Client: The target is the molybdopterin synthase sulfur carrier subunit from Pirellulaceae: MKFNVLLFAGLRDAAGSDSIDVELTQPIVAGDLIQAIAVALPQAESLVRHSRLAIDGTYINSDGNVETSSAEFALIPPVSGG

The starting antibody Fv, numbered sequentially along each chain, is: VH: QVQLQESGPGLVKPSETLSLTCTVSGFSITSYSGHWVRQAPGKGLEWLGVIYRSGRTNYNTPFTSRLTISVDTSKNQFSLKLSSVTAADTAVYYCARDDEFAMDHWGQGTLVTVSS VL: EIVLTQSPDFQSVTPKEKVTITCRASQSIHEELHWYQQKPDQSPKLLIKHASALESGIPSRFSGSGSGTDFTLTINSLEAEDAATYYCQQGESLPWTFGQGTKLEIK

Computed backbone of the complex, before any changes:
């Protein structure tokens, strides 16, 4: 199952792209997506692991089931204090 | 320079379809999600819906049967259609883009009046 | 859906005073709270995203704080051009919702 995950801020800068592709096999939880991105983007591993996944505009917990890749996946990094 | 501009008829008859277009410049609609938000005269802001970079949409619950948001990537535009309008749909309609789920740029807004 | 309640609804303020506006969410939204300023007959303008990150070009007299359910917008040393209605918006889950607004007027 192939996922296109939208990247923002420092994640986008680190990837040099607005998104990243990862491939996973069911069963999948949100944490598995985050782990796959961390592996695919080692220069930003810490930032990836502190980021939150959203599906179709709603954040999900890392143990939340991911049943489909037919949604908008976004990984949103934490905001550093100003 | 990032800009969004709403366009469409300012007067719509009851029961007809309200149709608006958001023309964007300074960014590609394929790189950001686009939103529609409205504000009835003297009232607060009401989020209507989103079109994602993928072309998928989500609508606020009261509008799921009447609202369509669409995109024309060749014109760098996204659009709103609201069917079966009533006087309660009289509002200023804004288009906006989001970045990280905050709407960082807004159009100027356009007043749509629903009147006989 | 997540309800945002702002306080106060209205405040008449004197220039150079410190102004505090609060936003309370009906459930935890973590840091996913954004603040907008809307001047009369203008579109909303993003001031602060993710509770505390000041947007580029926004004066440093504006600041935000909070997490979970309780959030604050602060205007340190109010200026006349800050007379506006202020809205909070949550981005934690759809549908996105706004607070009812806080109108600031100059005495």
């Amino acid at each position: 199952m192939k996922f296109n995950v939208l990247l923002f801020a420092g994640l986008r800068d680190a990837a040099g792209s607005d998104s990243i592709d990862v491939e996973l096999t069911q069963p999948i939880v949100a944490g598995d997506l985050i782990q796959a991105i961390a592996v695919a983007l080692p220069q930003a591993e810490s930032l990836v692991r502190h980021s939150r996944l959203a599906i179709d505009g709603t954040y999900i917990n890392s143990d939340g089931n991911v049943e489909t890749s037919s949604a908008e996946f976004a990984l949103i990094p934490p905001v550093s204090g100003g | 320079q990032v800009q969004l501009q709403e366009s469409g008829p300012g007067l719509v008859k009851p029961s007809e379809t309200l149709s608006l277009t958001c023309t964007v410049s300074g960014f590609s609609i394929t790189s950001y999600s686009g939103h529609w938000v409205r504000q009835a005269p003297g009232k607060g802001l009401e989020w209507l819906g989103v079109i994602y970079r993928s072309g998928r949409t989500n609508y606020n619950t009261p509008f799921t049967s009447r609202l369509t948001i669409s995109v024309d990537t060749s014109k760098n535009q996204f659009s709103l259609k609201l069917s079966s309008v009533t006087a309660a749909d009289t509002a200023v309609y804004y288009c906006a883009r989001d970045d990280e789920f905050a709407m960082d740029h807004w159009g100027q807004g356009t007043l749509v009046t629903v009147s006989s | 859906e997540i309800v945002l309640t702002q306080s106060p609804d209205f405040q008449s303020v004197t220039p150079k005073e410190k102004v505090t506006i609060t936003c309370r969410a009906s459930q935890s939204i973590h840091e996913e709270l954004h603040w907008y300023q809307q001047k009369p007959d203008q579109s909303p303008k993003l001031l602060i995203k993710h509770a505390s990150a000041l947007e580029s070009g926004i004066p440093s007299r504006f600041s935000g704080s909070g997490s979970g359910t309780d959030f604050t917008l602060t205007i340190n040393s109010l200026e006349a051009e800050d007379a506006a209605t202020y809205y909070c918006q949550q981005g934690e889950s759809l549908p996105w919702t706004f607070g009812q607004g806080t109108k600031l007027e100059i005495k």

Consultant: Every structure and every effect on binding here comes from computation, not from experiment.

Client: Does heavy N58K give better affinity than the starting design has?

Consultant: Yes, predicted affinity is better. In CDR-H2, the asparagine only grazes target D56, whereas lysine rests against it, and heavy Y52 gains a hydrogen bond to the target G57 backbone. A longer, positive side chain probably suits this acidic spot. This variant becomes the template for further mutations.

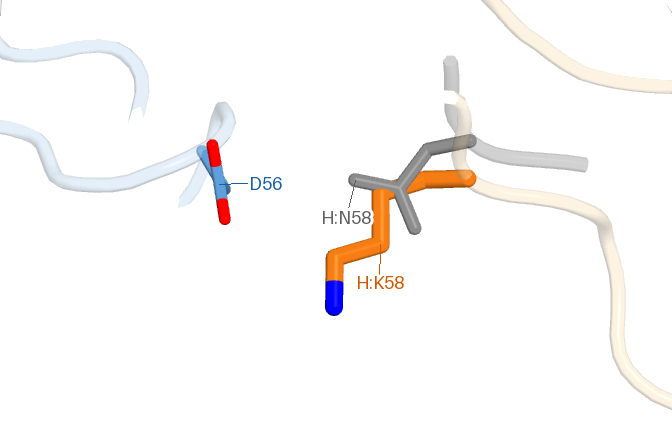
Heavy N58K beside target D56, with the old side chain gray, the new one orange and target residues blue. These views use one predicted model apiece and draw its polar contacts as dashes; only those that persist from model to model count as bonds in the text.

Client: Which way does affinity move with heavy R53E?

Consultant: Downward, in the prediction. Either CDR-H2 residue touches target L6, but glutamate puts a negative charge near target E72, suggesting repulsion. Heavy R56 also switches its salt bridge from target D56 to E72.

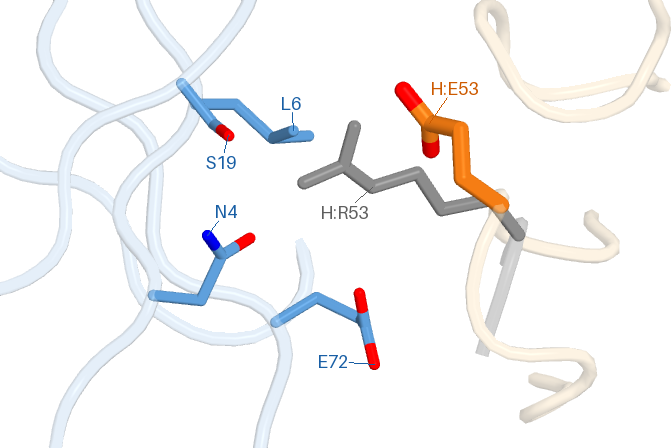
Heavy R53E with target L6 and E72.

Client: Suppose heavy R56G is introduced. What happens to binding?

Consultant: It is expected to weaken. This CDR-H2 arginine forms a salt bridge with target D56, hydrogen-bonds to the target S70 backbone and lies against target A71. Glycine, with no side chain, keeps none of these.

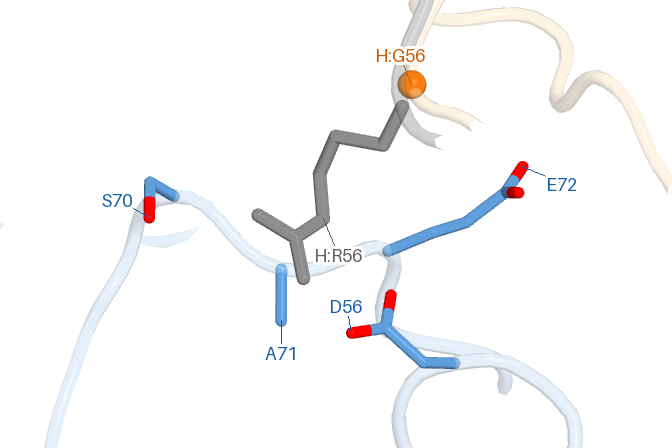
Heavy R56G with target D56, S70 and A71.

Client: Should heavy R56K be avoided?

Consultant: Not necessarily; it is predicted to be neutral. Lysine gives up target S70 and A71 but touches target D56 and keeps that salt bridge, so the charge pair may be what matters most. The template retains arginine.

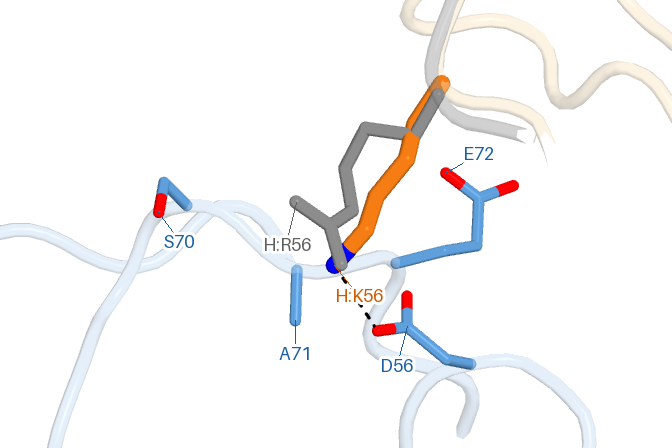
Heavy R56K with target D56, S70 and A71.

Client: Does heavy R53H improve on the template's affinity?

Consultant: No, computed affinity is about equal. Histidine still touches target L6 and adds hydrogen bonds to target N4 and E72, while heavy S31 and Y32 bond to target D18 and R12. Heavy R56 trades its salt bridge with target D56 for one with E72, possibly offsetting those gains.

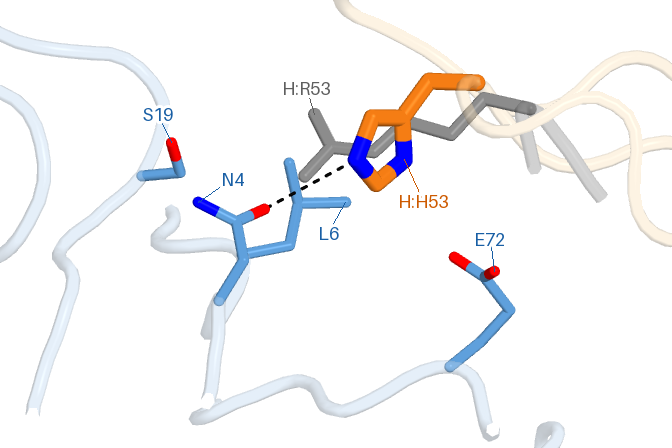
Heavy R53H with target N4, L6 and E72.

Client: Where does light G91S take affinity?

Consultant: Downward, as modelled. Both glycine and serine at this CDR-L3 position merely brush target G57 and Y59, so the contacts don't explain the loss.

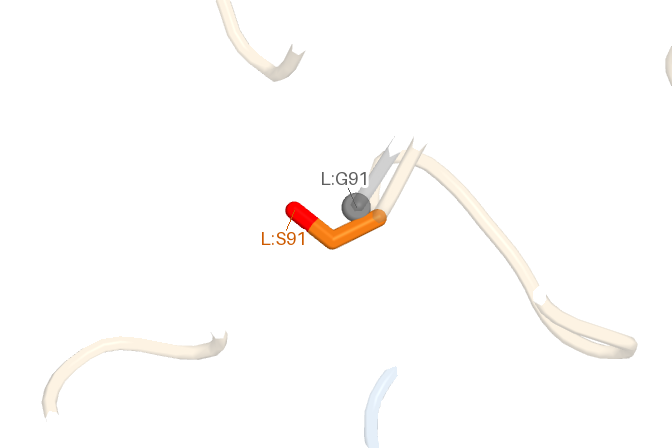
Light G91S, with no target residue close enough to be drawn.

Client: What would happen with light E92L?

Consultant: Predicted binding weakens greatly. The CDR-L3 glutamate forms a salt bridge with target R52 and lies against target Y59, sharing a backbone hydrogen bond with it. Leucine cannot pair charges, but this variant has no reliable modelled placement, so its contacts are unknown.

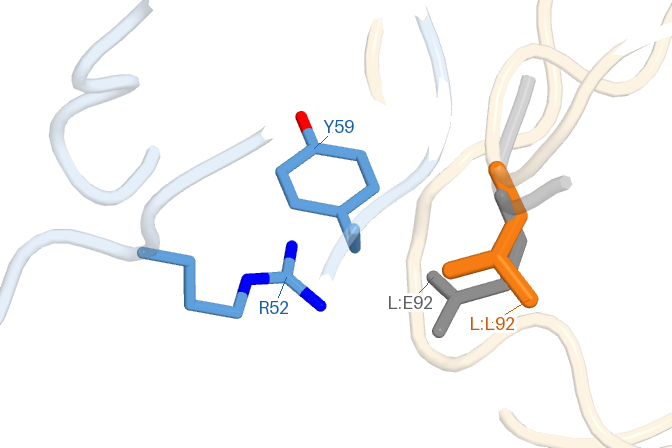
Light E92L with target R52 and Y59.

Client: Is heavy R53Y a mutation to avoid?

Consultant: Not necessarily; on this template the prediction is neutral. Tyrosine keeps the contact with target L6 and hydrogen-bonds to the backbones of target L7 and D18, while heavy S31 bonds to target R12 and D18. The extra bonds bring no clear benefit, and arginine stays.

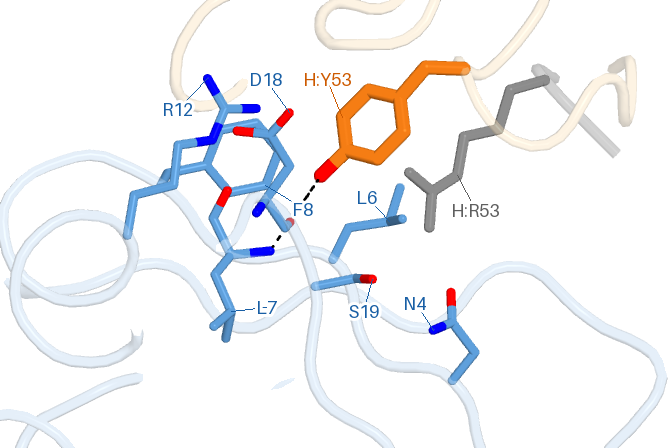
Heavy R53Y with target L6, L7, R12 and D18.

Client: Does heavy F101L give better affinity?

Consultant: Yes, modelled affinity improves. In CDR-H3, phenylalanine sits against target A54, G57 and Y59, while leucine meets target Y59 and I76. A smaller, branched hydrophobic side chain may fit this patch more comfortably. The mutation joins the template.

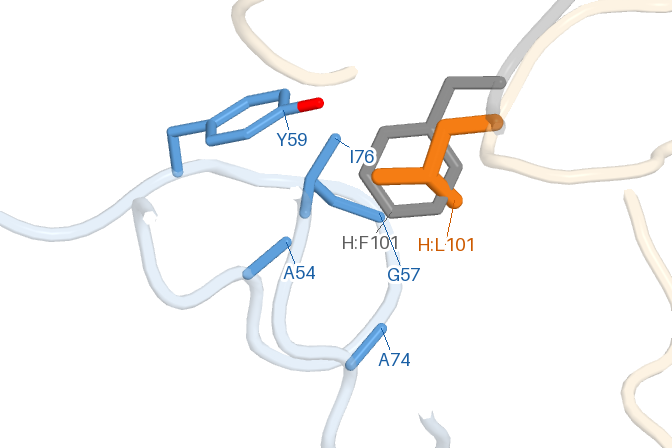
Heavy F101L with target A54, G57, Y59 and I76.

Client: In which direction does heavy R56Y move affinity?

Consultant: Sharply downward, by prediction. Tyrosine cannot reproduce arginine's salt bridge to target D56, which fits the glycine and lysine results. The variant's placement is too uncertain to describe new contacts.

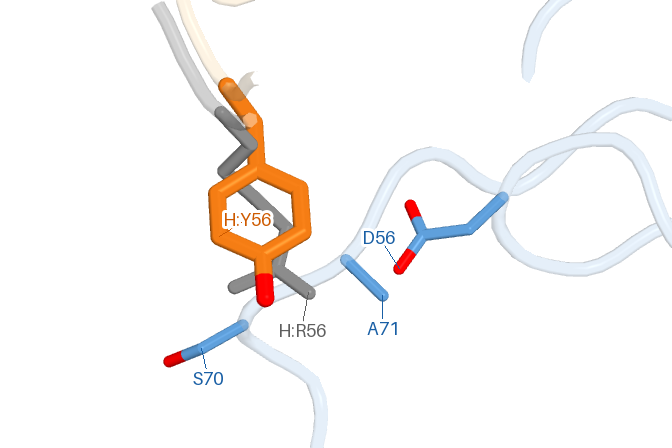
Heavy R56Y with target D56, S70 and A71.

Client: Suppose the template takes heavy Y52F. What follows?

Consultant: Binding is expected to improve. Removing this CDR-H2 hydroxyl costs hydrogen bonds to the backbones of target D56 and G57, yet the ring lies against both residues and target E72. Heavy L101 gains contact with target G57, while heavy E100 loses target I76 and light S93 loses target T58. Ring fit seems to matter more than those bonds. This variant is the new template.

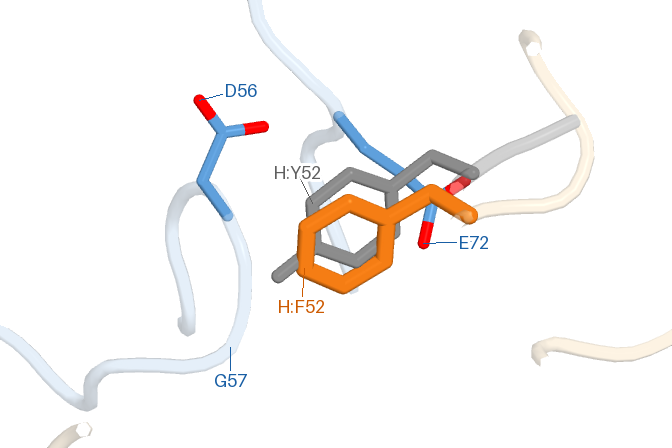
Heavy Y52F with target D56, G57 and E72.

Client: Should I avoid light E92Y?

Consultant: Yes, predicted binding drops. Tyrosine preserves the packing and backbone bond with target Y59 but loses the salt bridge to target R52, which points to the value of glutamate's charge. A salt bridge that heavy R53 makes with target E72 in the current template also disappears.

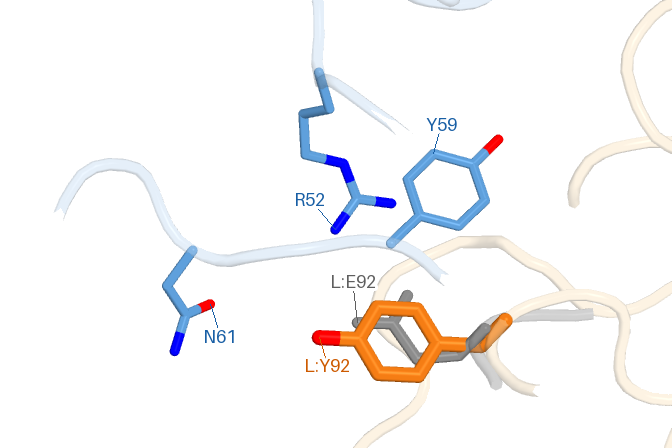
Light E92Y with target R52 and Y59.

Client: Is affinity better with heavy M103F?

Consultant: No, it is computed to be poorer. Neither residue at this CDR-H3 position touches the target consistently. Hydrogen bonds appear elsewhere, but heavy R56 loses contact with target A71, and heavy L101 with target G57. The ring may act indirectly by shifting the loops.

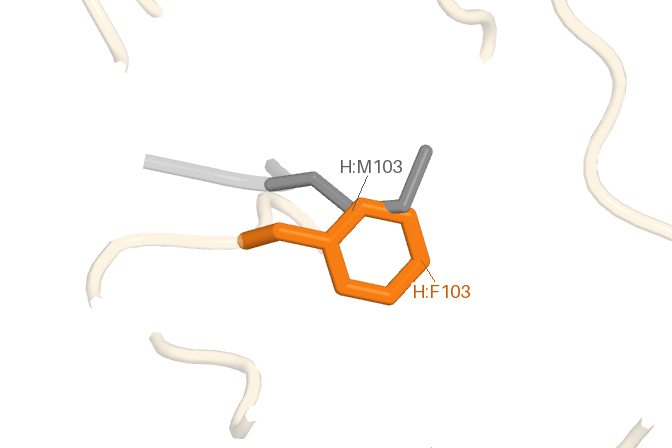
Heavy M103F, with no target residue close enough to be drawn.

Client: Which way does affinity go with light L94S?

Consultant: Far downward, in the prediction. Serine keeps this CDR-L3 position's backbone hydrogen bond to target T58 but loses leucine's packing against target G57. That packing appears important, since new contacts from heavy R56 to target D56 and from light W96 to the target G57 backbone don't compensate.

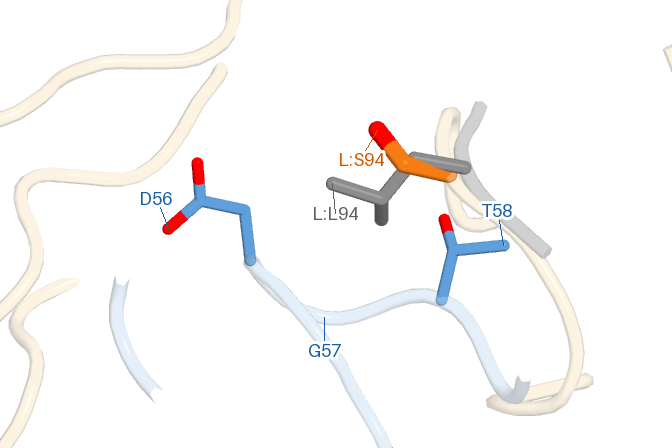
Light L94S with target D56, G57 and T58.

Client: What would light L94R do to binding?

Consultant: Little change is expected. Arginine retains the contacts with target G57 and T58, and also touches target D56 and bonds to its backbone. Its long carbon stem probably substitutes for leucine as serine cannot. The template keeps leucine.

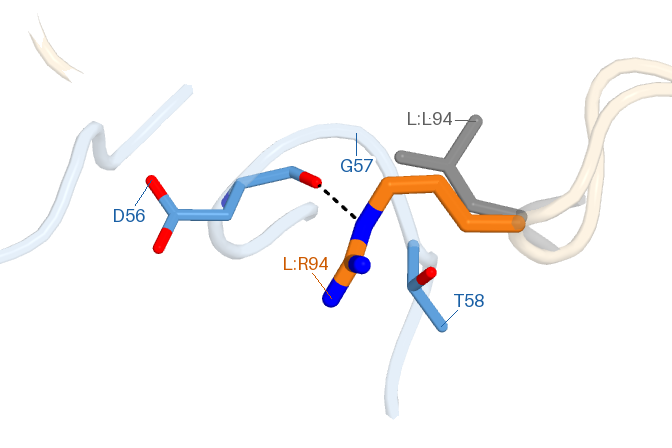
Light L94R with target D56, G57 and T58.

Client: Should heavy R53D be avoided?

Consultant: Yes, modelled binding drops steeply. Arginine's contact with target L6 and salt bridge to target E72 give way to a negative charge near that glutamate, probably repelling it as with heavy R53E. Light E32 also loses its hydrogen bond to target Y59, although heavy S54 and K58 gain polar contacts.

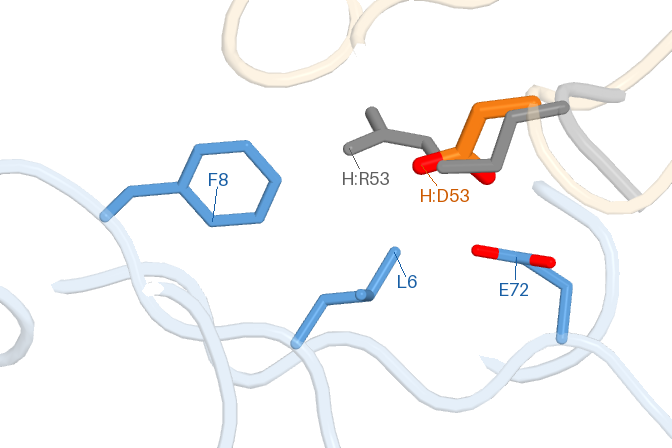
Heavy R53D with target L6 and E72.

Client: Does heavy F52H raise affinity over the template's?

Consultant: No, predicted affinity is poorer. Histidine hydrogen-bonds to target E72 and the target D56 backbone, but no longer covers target G57. As the tyrosine comparison suggests, nonpolar packing may count for more here than hydrogen bonds.

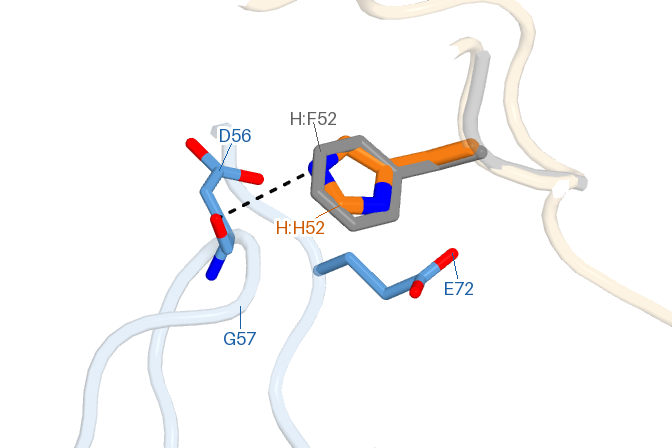
Heavy F52H with target D56, G57 and E72.

Client: Where does affinity move with heavy R53Y on the current template?

Consultant: Strongly downward, as computed. Tyrosine touches target L6 and E72 but cannot keep arginine's salt bridge to the latter. The earlier template, where this mutation is neutral, lacks that bridge, which may explain the difference.

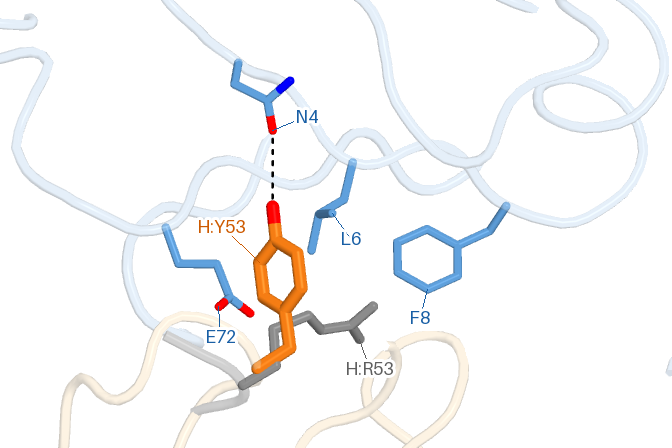
Heavy R53Y with target L6 and E72.

Client: Which design is best overall?

Consultant: The variant with heavy Y52F + heavy N58K + heavy F101L. It is predicted to bind far better than the starting design, and its interface is modelled with confidence. Its sequence is: VH: QVQLQESGPGLVKPSETLSLTCTVSGFSITSYSGHWVRQAPGKGLEWLGVIFRSGRTKYNTPFTSRLTISVDTSKNQFSLKLSSVTAADTAVYYCARDDELAMDHWGQGTLVTVSS VL: EIVLTQSPDFQSVTPKEKVTITCRASQSIHEELHWYQQKPDQSPKLLIKHASALESGIPSRFSGSGSGTDFTLTINSLEAEDAATYYCQQGESLPWTFGQGTKLEIK

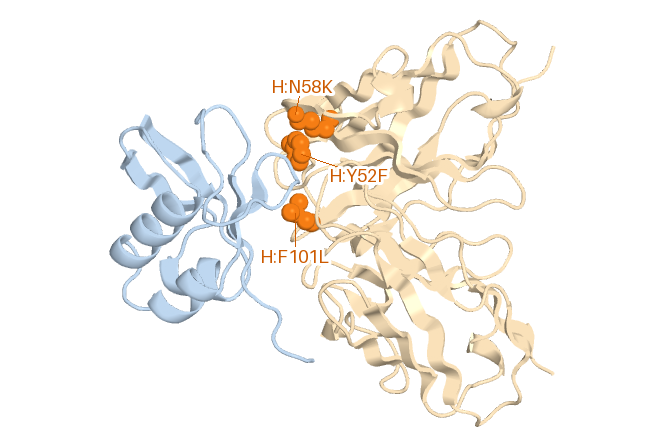
The whole final complex, with the target pale blue, the binder pale orange and the side chains that differ from the start as orange spheres.

Client: What does this target want from a binder?

Consultant: The predictions favor matched charges around a closely packed center. Target D56 and E72 suit positive partners in CDR-H2: arginine or lysine at heavy 56, lysine at heavy 58 and arginine at heavy 53. Target R52 suits glutamate at light 92.

Around target G57 and Y59, they favor phenylalanine at heavy 52, leucine at heavy 101 and a side chain long enough to pack at light 94, either leucine or arginine. Heavy E100 on target F8, light H30 on target R52, light E32 on target Y59, and light H50 and A53 on target V79 complete the interface, though no variant tests them.

They argue against acids at heavy 53, or tyrosine once that position pairs with target E72, and against removing the charge at heavy 56 or light 92. Serine at light 91 or 94, histidine at heavy 52 and phenylalanine at heavy 103 are also disfavored. Extra hydrogen bonds alone are a poor guide to predicted affinity, especially when they cost a salt bridge or close packing.